# Side-chain swaps in a minibinder against a DUF7718 domain-containing protein

The target was a DUF7718 domain-containing protein from a Euryarchaeota archaeon.

Target sequence: MEEAERQTVWLRKTERVDSLRIIRDGRVRFYSYTYRVKDRGRWKPVVRWDNYDSQPHVDKYDENGGLIEQRPAMAKELKEVVHLATIFRRNLMAMDLAEL

Starting binder sequence: MKLTSKEIYEALEKLAEKVNSGELSYEEGQDALEEQFVDVDIAVVSAAFNVLTDDDDNTMSKEDVEELKENAEEGDQEIYDRLLEILERRQ

Structure prediction before any mutation:
Amino acid sequence: MEEAERQTVWLRKTERVDSLRIIRDGRVRFYSYTYRVKDRGRWKPVVRWDNYDSQPHVDKYDENGGLIEQRPAMAKELKEVVHLATIFRRNLMAMDLAEL
Amino acid sequence: MKLTSKEIYEALEKLAEKVNSGELSYEEGQDALEEQFVDVDIAVVSAAFNVLTDDDDNTMSKEDVEELKENAEEGDQEIYDRLLEILERRQ
């Protein structure tokens, strides 16, 4: 049986982490953790950790929602992603993806 | 061993008071949040911290908290109800 788990972690009014996990046979098979910021009334992705194509990776997006960088990354848990998003924000969103 | 919803909420109030008084910065409060509430759903404690700190420009909307409550376990819903009371009074 496959179940979807959704969660939103609010860092600030304009910054959050959106979590989607697909659970199959008691295990997380697919996940997507997206750090989003609100810009001009819309929530835009900044960095996403996911394993959609079966390899864990991290993606960085520009202000128009375009993918500008993608790198392999270790699988992560939500608390870890929340922490990394906070650090990324403190560094004015300039951290190298290799550090994530 | 587990804290009740009331105990969790009261601990969050004390942490938020340290931020509101200037004893801690917002970022220092977030670090303490992550360390102090390890056994509580991070979405719950993060939302509560956001609402309880006195920063109107950074406070979630009532609708955002209502959505979180809809997906929450029963004990956590009590915490969200307290947050909704705060947000309603501010309007």

All structures and outcomes were computed rather than measured, with each variant judged by a score of its predicted interface.

(1) The binder swap D64Y was inferior to the starting design by the score. D64, in helix 4, had rested against the target's W10, whereas the tyrosine variant could not be placed on the target with confidence. A large ring may have been hard to fit beside the tryptophan.

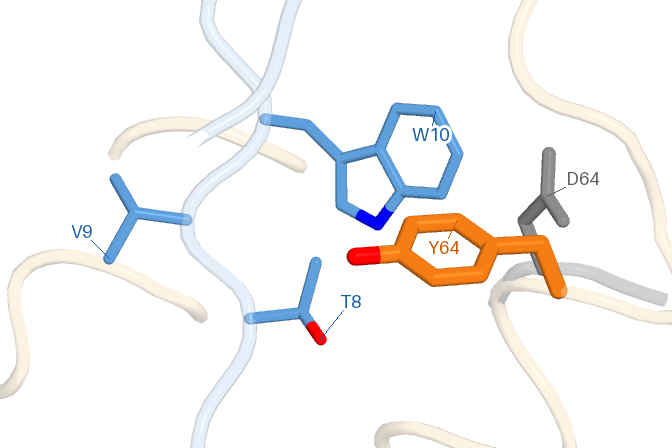
D64Y laid onto the earlier pose, with the old side chain in gray, the new one in orange and target residues T8, V9 and W10 in blue. Only one of the repeated predictions is pictured each time, with dashes for its possible hydrogen bonds; the discussion ignores those that don't recur across predictions.

(2) D64F also lowered predicted affinity relative to the start. Replacing the aspartate next to target W10 again left no reliable binding pose. Since phenylalanine lacks tyrosine's hydroxyl, the shared problem was probably aromatic bulk or the loss of the carboxylate.

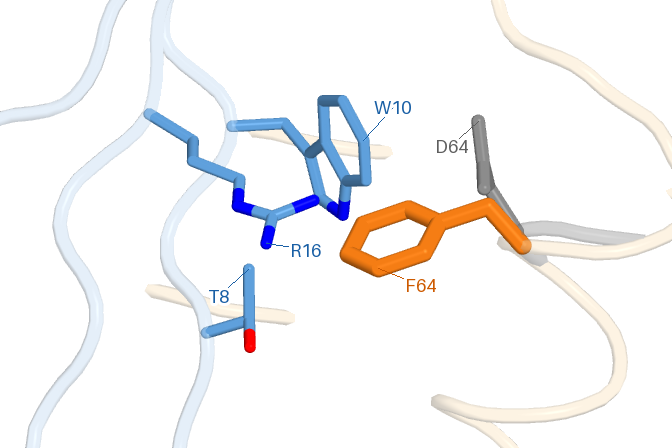
D64F laid onto the earlier pose, near target T8, W10 and R16.

(3) M60L with N71Q raised predicted affinity, and this variant became the current lead. The binder's loop residue L60 lay against target W10, as methionine had. In helix 4, Q71 grazed target Q7 and T8, where the shorter asparagine had made no stable contact. Either a less flexible hydrophobic side chain or a longer polar one could have helped, but neither swap was tested alone.

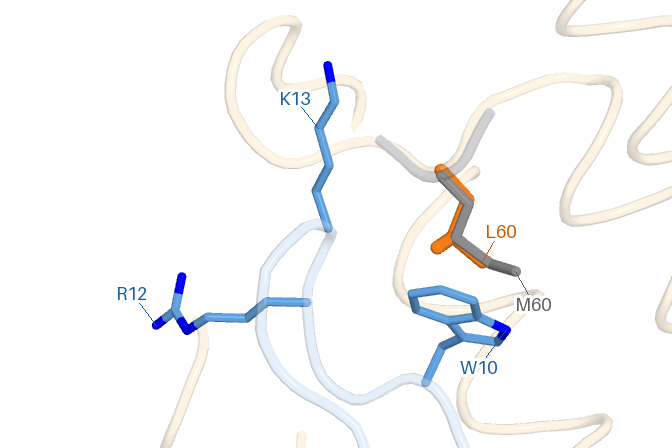
M60L beside target W10, R12 and K13.

(4) N50L was superior by the score and was carried forward. In binder helix 3, asparagine had only brushed target L11, R12 and K13, while leucine packed against R12, plausibly using the hydrocarbon part of the arginine. Binder L68 also gained contact with target T8. The added packing appeared to outweigh the loss of hydrogen bonds from binder S46 and N58 to the target backbone at W10 and K13, respectively.

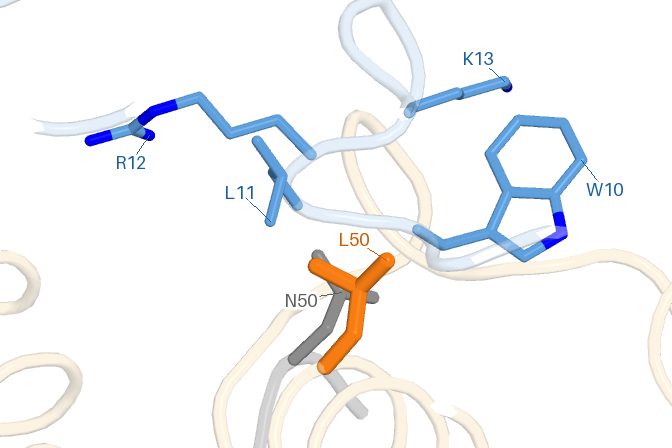
N50L with target W10, L11, R12 and K13.

(5) Combining K18R and Q71E left predicted affinity about the same, and the pair was not kept. Binder position 18, in helix 1, had no lasting target contact with either side chain. Position 71 stayed marginal, with glutamine skimming target R6 and Q7 and glutamate only R6. The new negative charge formed no salt bridge with that arginine.

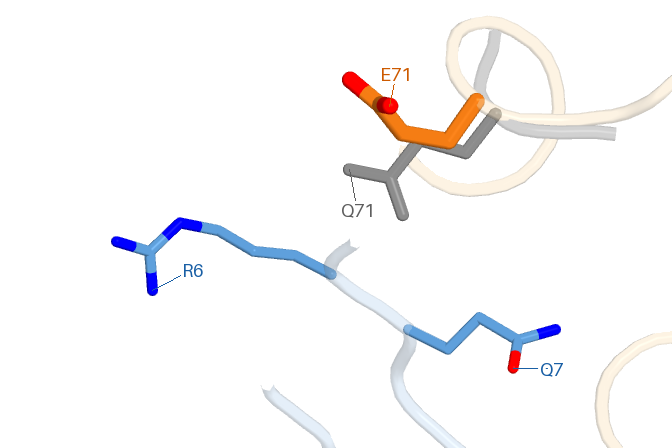
Q71E near target R6 and Q7.

(6) E34L scored about level with the current lead and was not adopted. In binder helix 2, E34 had both hydrogen-bonded to and packed against target H83. Leucine kept only the packing, while binder Q30 gained contact with target T86. This suggested that nonpolar contact could stand in for the hydrogen bond.

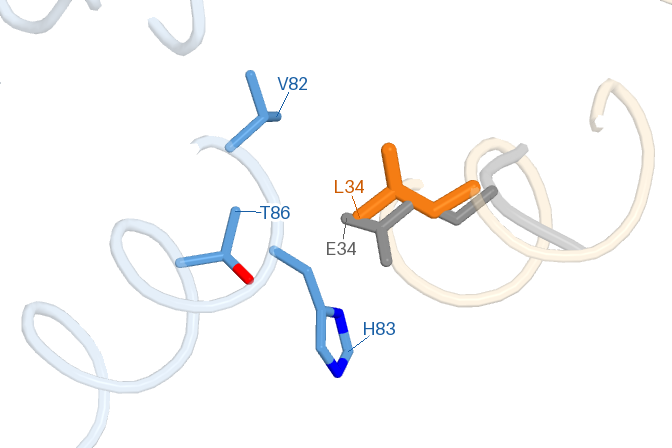
E34L with target V82, H83 and T86.

(7) Predicted affinity was far lower with V38Y and L50W together. The binder loop lost the backbone hydrogen bond from V38 to target K79, and tyrosine found no steady partner. The binder took a different pose, in which W50 lay against target V9, L78 and V82, whereas L50 had met R12. The larger rings may not have fitted the earlier arrangement, although their effects could not be separated.

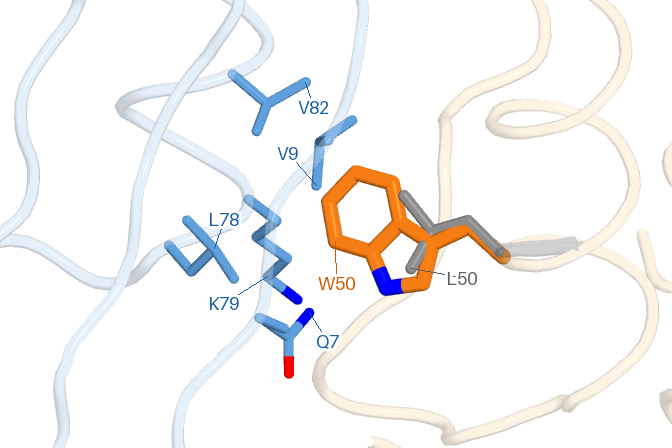
L50W, with the old binder laid onto the new pose, among target Q7, V9, L78, K79 and V82.

(8) The single swap E27Q was far inferior by the score. E27, in binder helix 2, had formed salt bridges with target R12 and R89 and a backbone hydrogen bond to R90. Glutamine made only glancing contact with target T86 and R90. Because it is nearly the size of glutamate but neutral, the result pointed to a need for negative charge among these arginines.

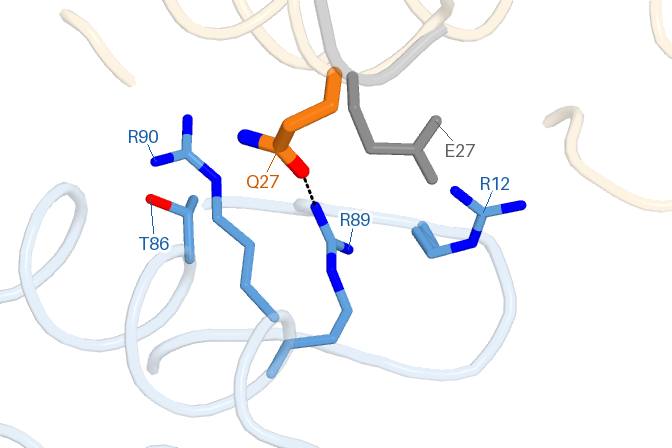
E27Q with target R12, T86, R89 and R90.

(9) The variant carrying D39E and L50F had far lower predicted affinity than the current lead. Binder loop residue D39 had lightly touched target K79, and L50 had packed against target R12, but the new complex could not be modelled with confidence. The result resembled that of variant 7 and was consistent with limited room at position 50, although a second swap was present both times.

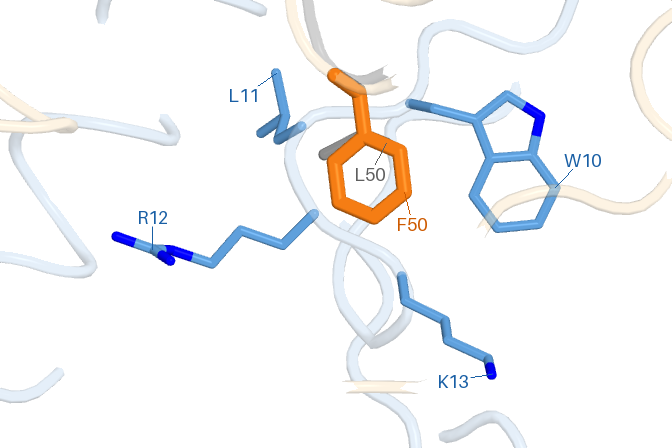
L50F laid onto the earlier pose, beside target W10, L11, R12 and K13.

(10) Y26K made little difference to the score, so the current lead stood. Y26, in binder helix 2, had hydrogen-bonded to the backbone of target L11 and leaned on R12. Lysine held no steady contact, and the salt bridge from binder E27 to target R12 also disappeared. The contacts did not explain why these losses were tolerated.

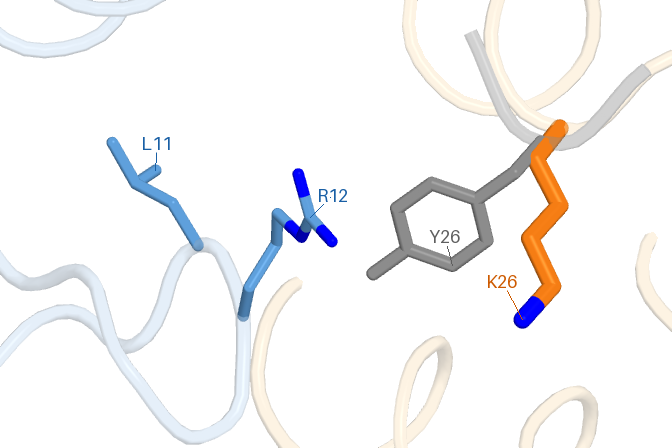
Y26K near target L11 and R12.

(11) Together, E27K and D57S were far inferior by the score. Binder K27 kept none of the glutamate's bonds to target R12, R89 and R90, and loop position 57 exchanged a faint contact with target K13 for one with K79. The pose shifted, and binder Y26, D31 and E34 lost interactions with target R12, R90 and H83, respectively. Given the E27Q result, placing a positive charge among the arginines was the likelier cause, though D57S may have contributed.

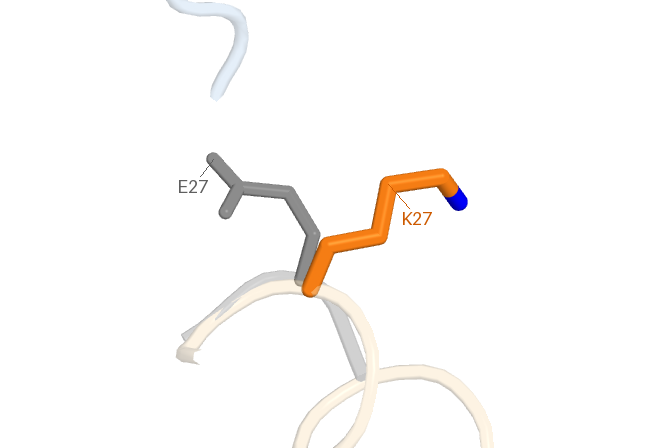
E27K, with the old binder laid onto the new pose and no target residue close enough to be drawn.

(12) L50V gave higher predicted affinity and became the current lead. Where leucine had packed against target R12 alone, valine fitted against W10, L11 and R12. Its short, branched side chain probably let helix 3 sit more snugly along this target strand. A preference for compact hydrophobic groups would also fit the poorer results with asparagine and with the variants carrying aromatic rings here.

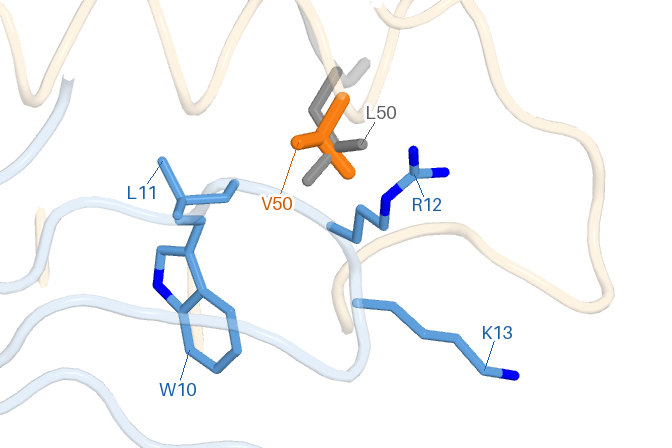
L50V with target W10, L11, R12 and K13.

(13) E34D paired with D39N was inferior by the score. Binder D34 lost the glutamate's hydrogen bond and packing with target H83 and merely brushed K79 and H83, while binder N39 gave up a faint contact with target K79. Aspartate, one methylene shorter, may have lacked the reach that glutamate and leucine shared, but that swap was not isolated.

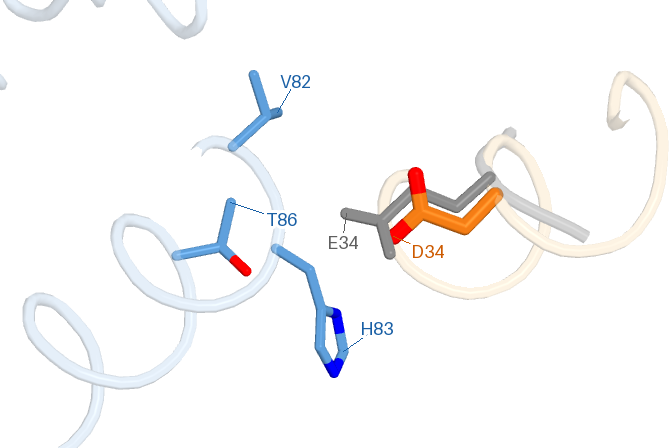
E34D near target V82, H83 and T86.

(14) Predicted affinity fell when E34K and I42M were combined. Binder K34 still hydrogen-bonded to target H83 but no longer packed against it. In helix 3, I42 had contacted target V9, L78, K79 and V82, and methionine kept all but L78. Binder V50 also lost contact with target L11. Looser packing was a plausible cause, and either swap could have been responsible.

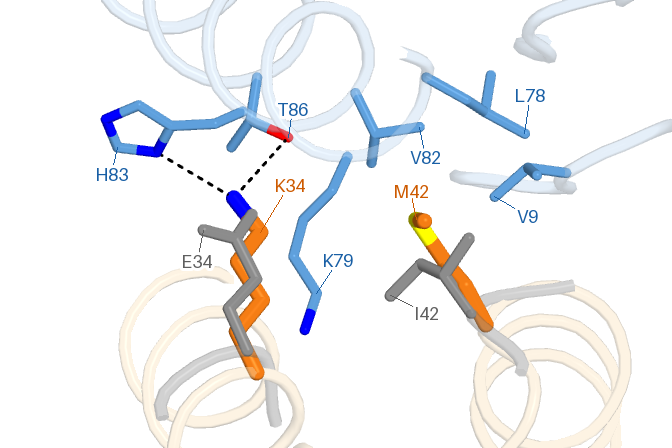
I42M and E34K with target V9, L78, K79, V82, H83 and T86.

(15) By the score, Y26L was inferior to the current lead. Leucine still packed against target R12 but had no hydroxyl to bond with the L11 backbone, and binder Q30 gained contact with target T86. The missing bond was not a sufficient explanation, because Y26K had lost it without a clear penalty in the previous lead.

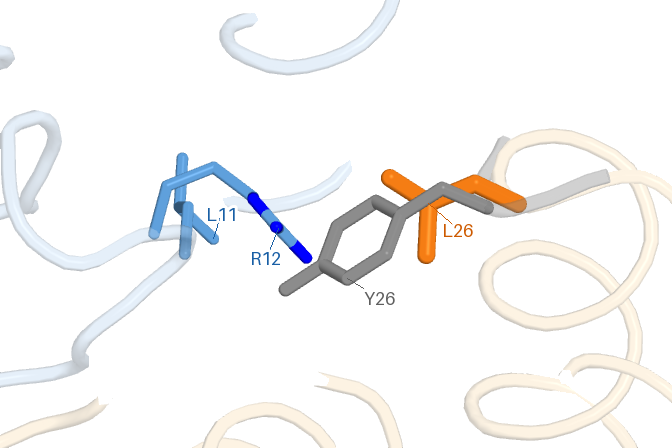
Y26L beside target L11 and R12.

(16) With E27D, predicted affinity was essentially unchanged, and the lead kept its glutamate. Aspartate preserved the salt bridge to target R12 and the backbone hydrogen bond and packing with R90. It added a salt bridge to R90, and binder Q30 gained a hydrogen bond to the backbone of target L11, without evident benefit. Set beside the glutamine and lysine variants, this implied that charge mattered more than length at position 27.

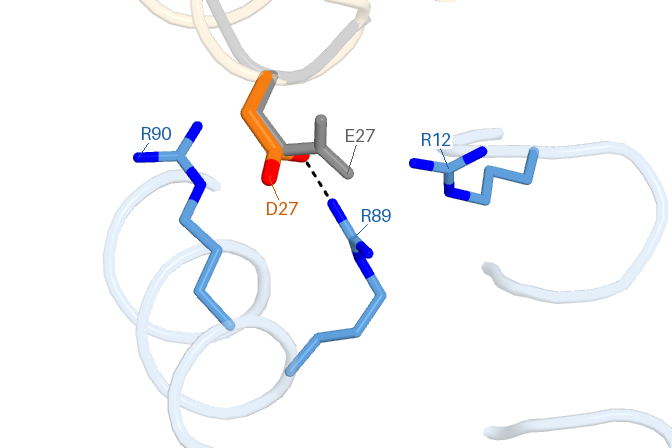
E27D with target R12, R89 and R90.

(17) The double swap F37A and D64A lowered predicted affinity. In the binder loop, F37 had scarcely reached target K79, whereas A37 made a backbone hydrogen bond to it. Binder A64 still lay against target W10, but binder E27 lost its backbone hydrogen bond to target R90. That loss may have mattered, though it could not be assigned to either swap.

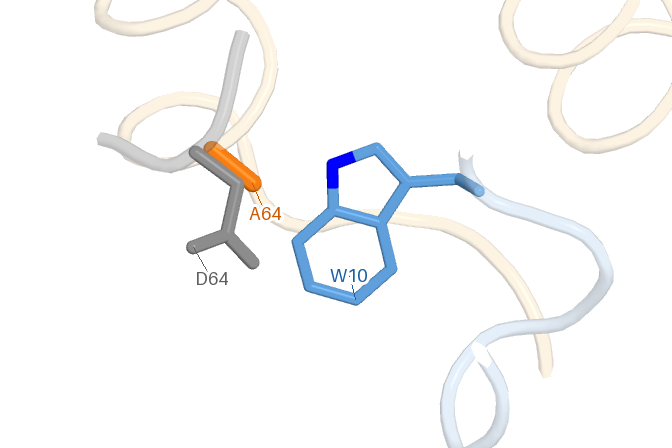
D64A beside target W10.

The best design overall was variant 12, which differed from the start by N50V, M60L and N71Q. It was far superior to the starting design by the score, and its interface was predicted with confidence.

Final binder sequence: MKLTSKEIYEALEKLAEKVNSGELSYEEGQDALEEQFVDVDIAVVSAAFVVLTDDDDNTLSKEDVEELKEQAEEGDQEIYDRLLEILERRQ

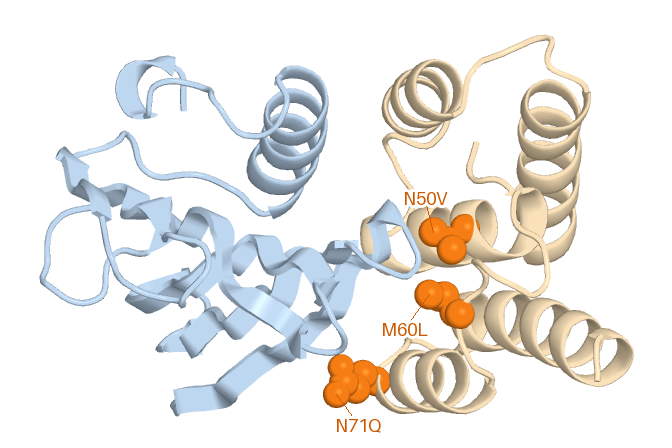
The whole final complex, with the target in pale blue, the binder in pale orange and the side chains that differ from the start as orange spheres.

The predictions favored a binder that covered the target strand from T8 to R12 with modestly sized, mostly nonpolar side chains. Valine was the best residue tried at binder position 50, followed by leucine, and binder L60, D64 and L68 joined it around target W10. They also favored a negative charge facing the target's arginines: either glutamate or aspartate served at binder position 27, alongside the salt bridge from binder D31 to target R90.

Along the target helix, the predictions favored a side chain at binder position 34 able to pack against target H83, such as glutamate or leucine. Binder I42 spanned target V9, L78, K79 and V82, and the backbone of binder V38 bonded to target K79. At binder position 26, tyrosine was preferred to leucine, although lysine was tolerated. The clearest changes to avoid were removing the negative charge at binder position 27 and placing an aromatic ring at 64. Aromatic rings at 50, lysine at 27, aspartate or lysine at 34 and methionine at 42 also appeared unfavorable, although each was tested only alongside another swap.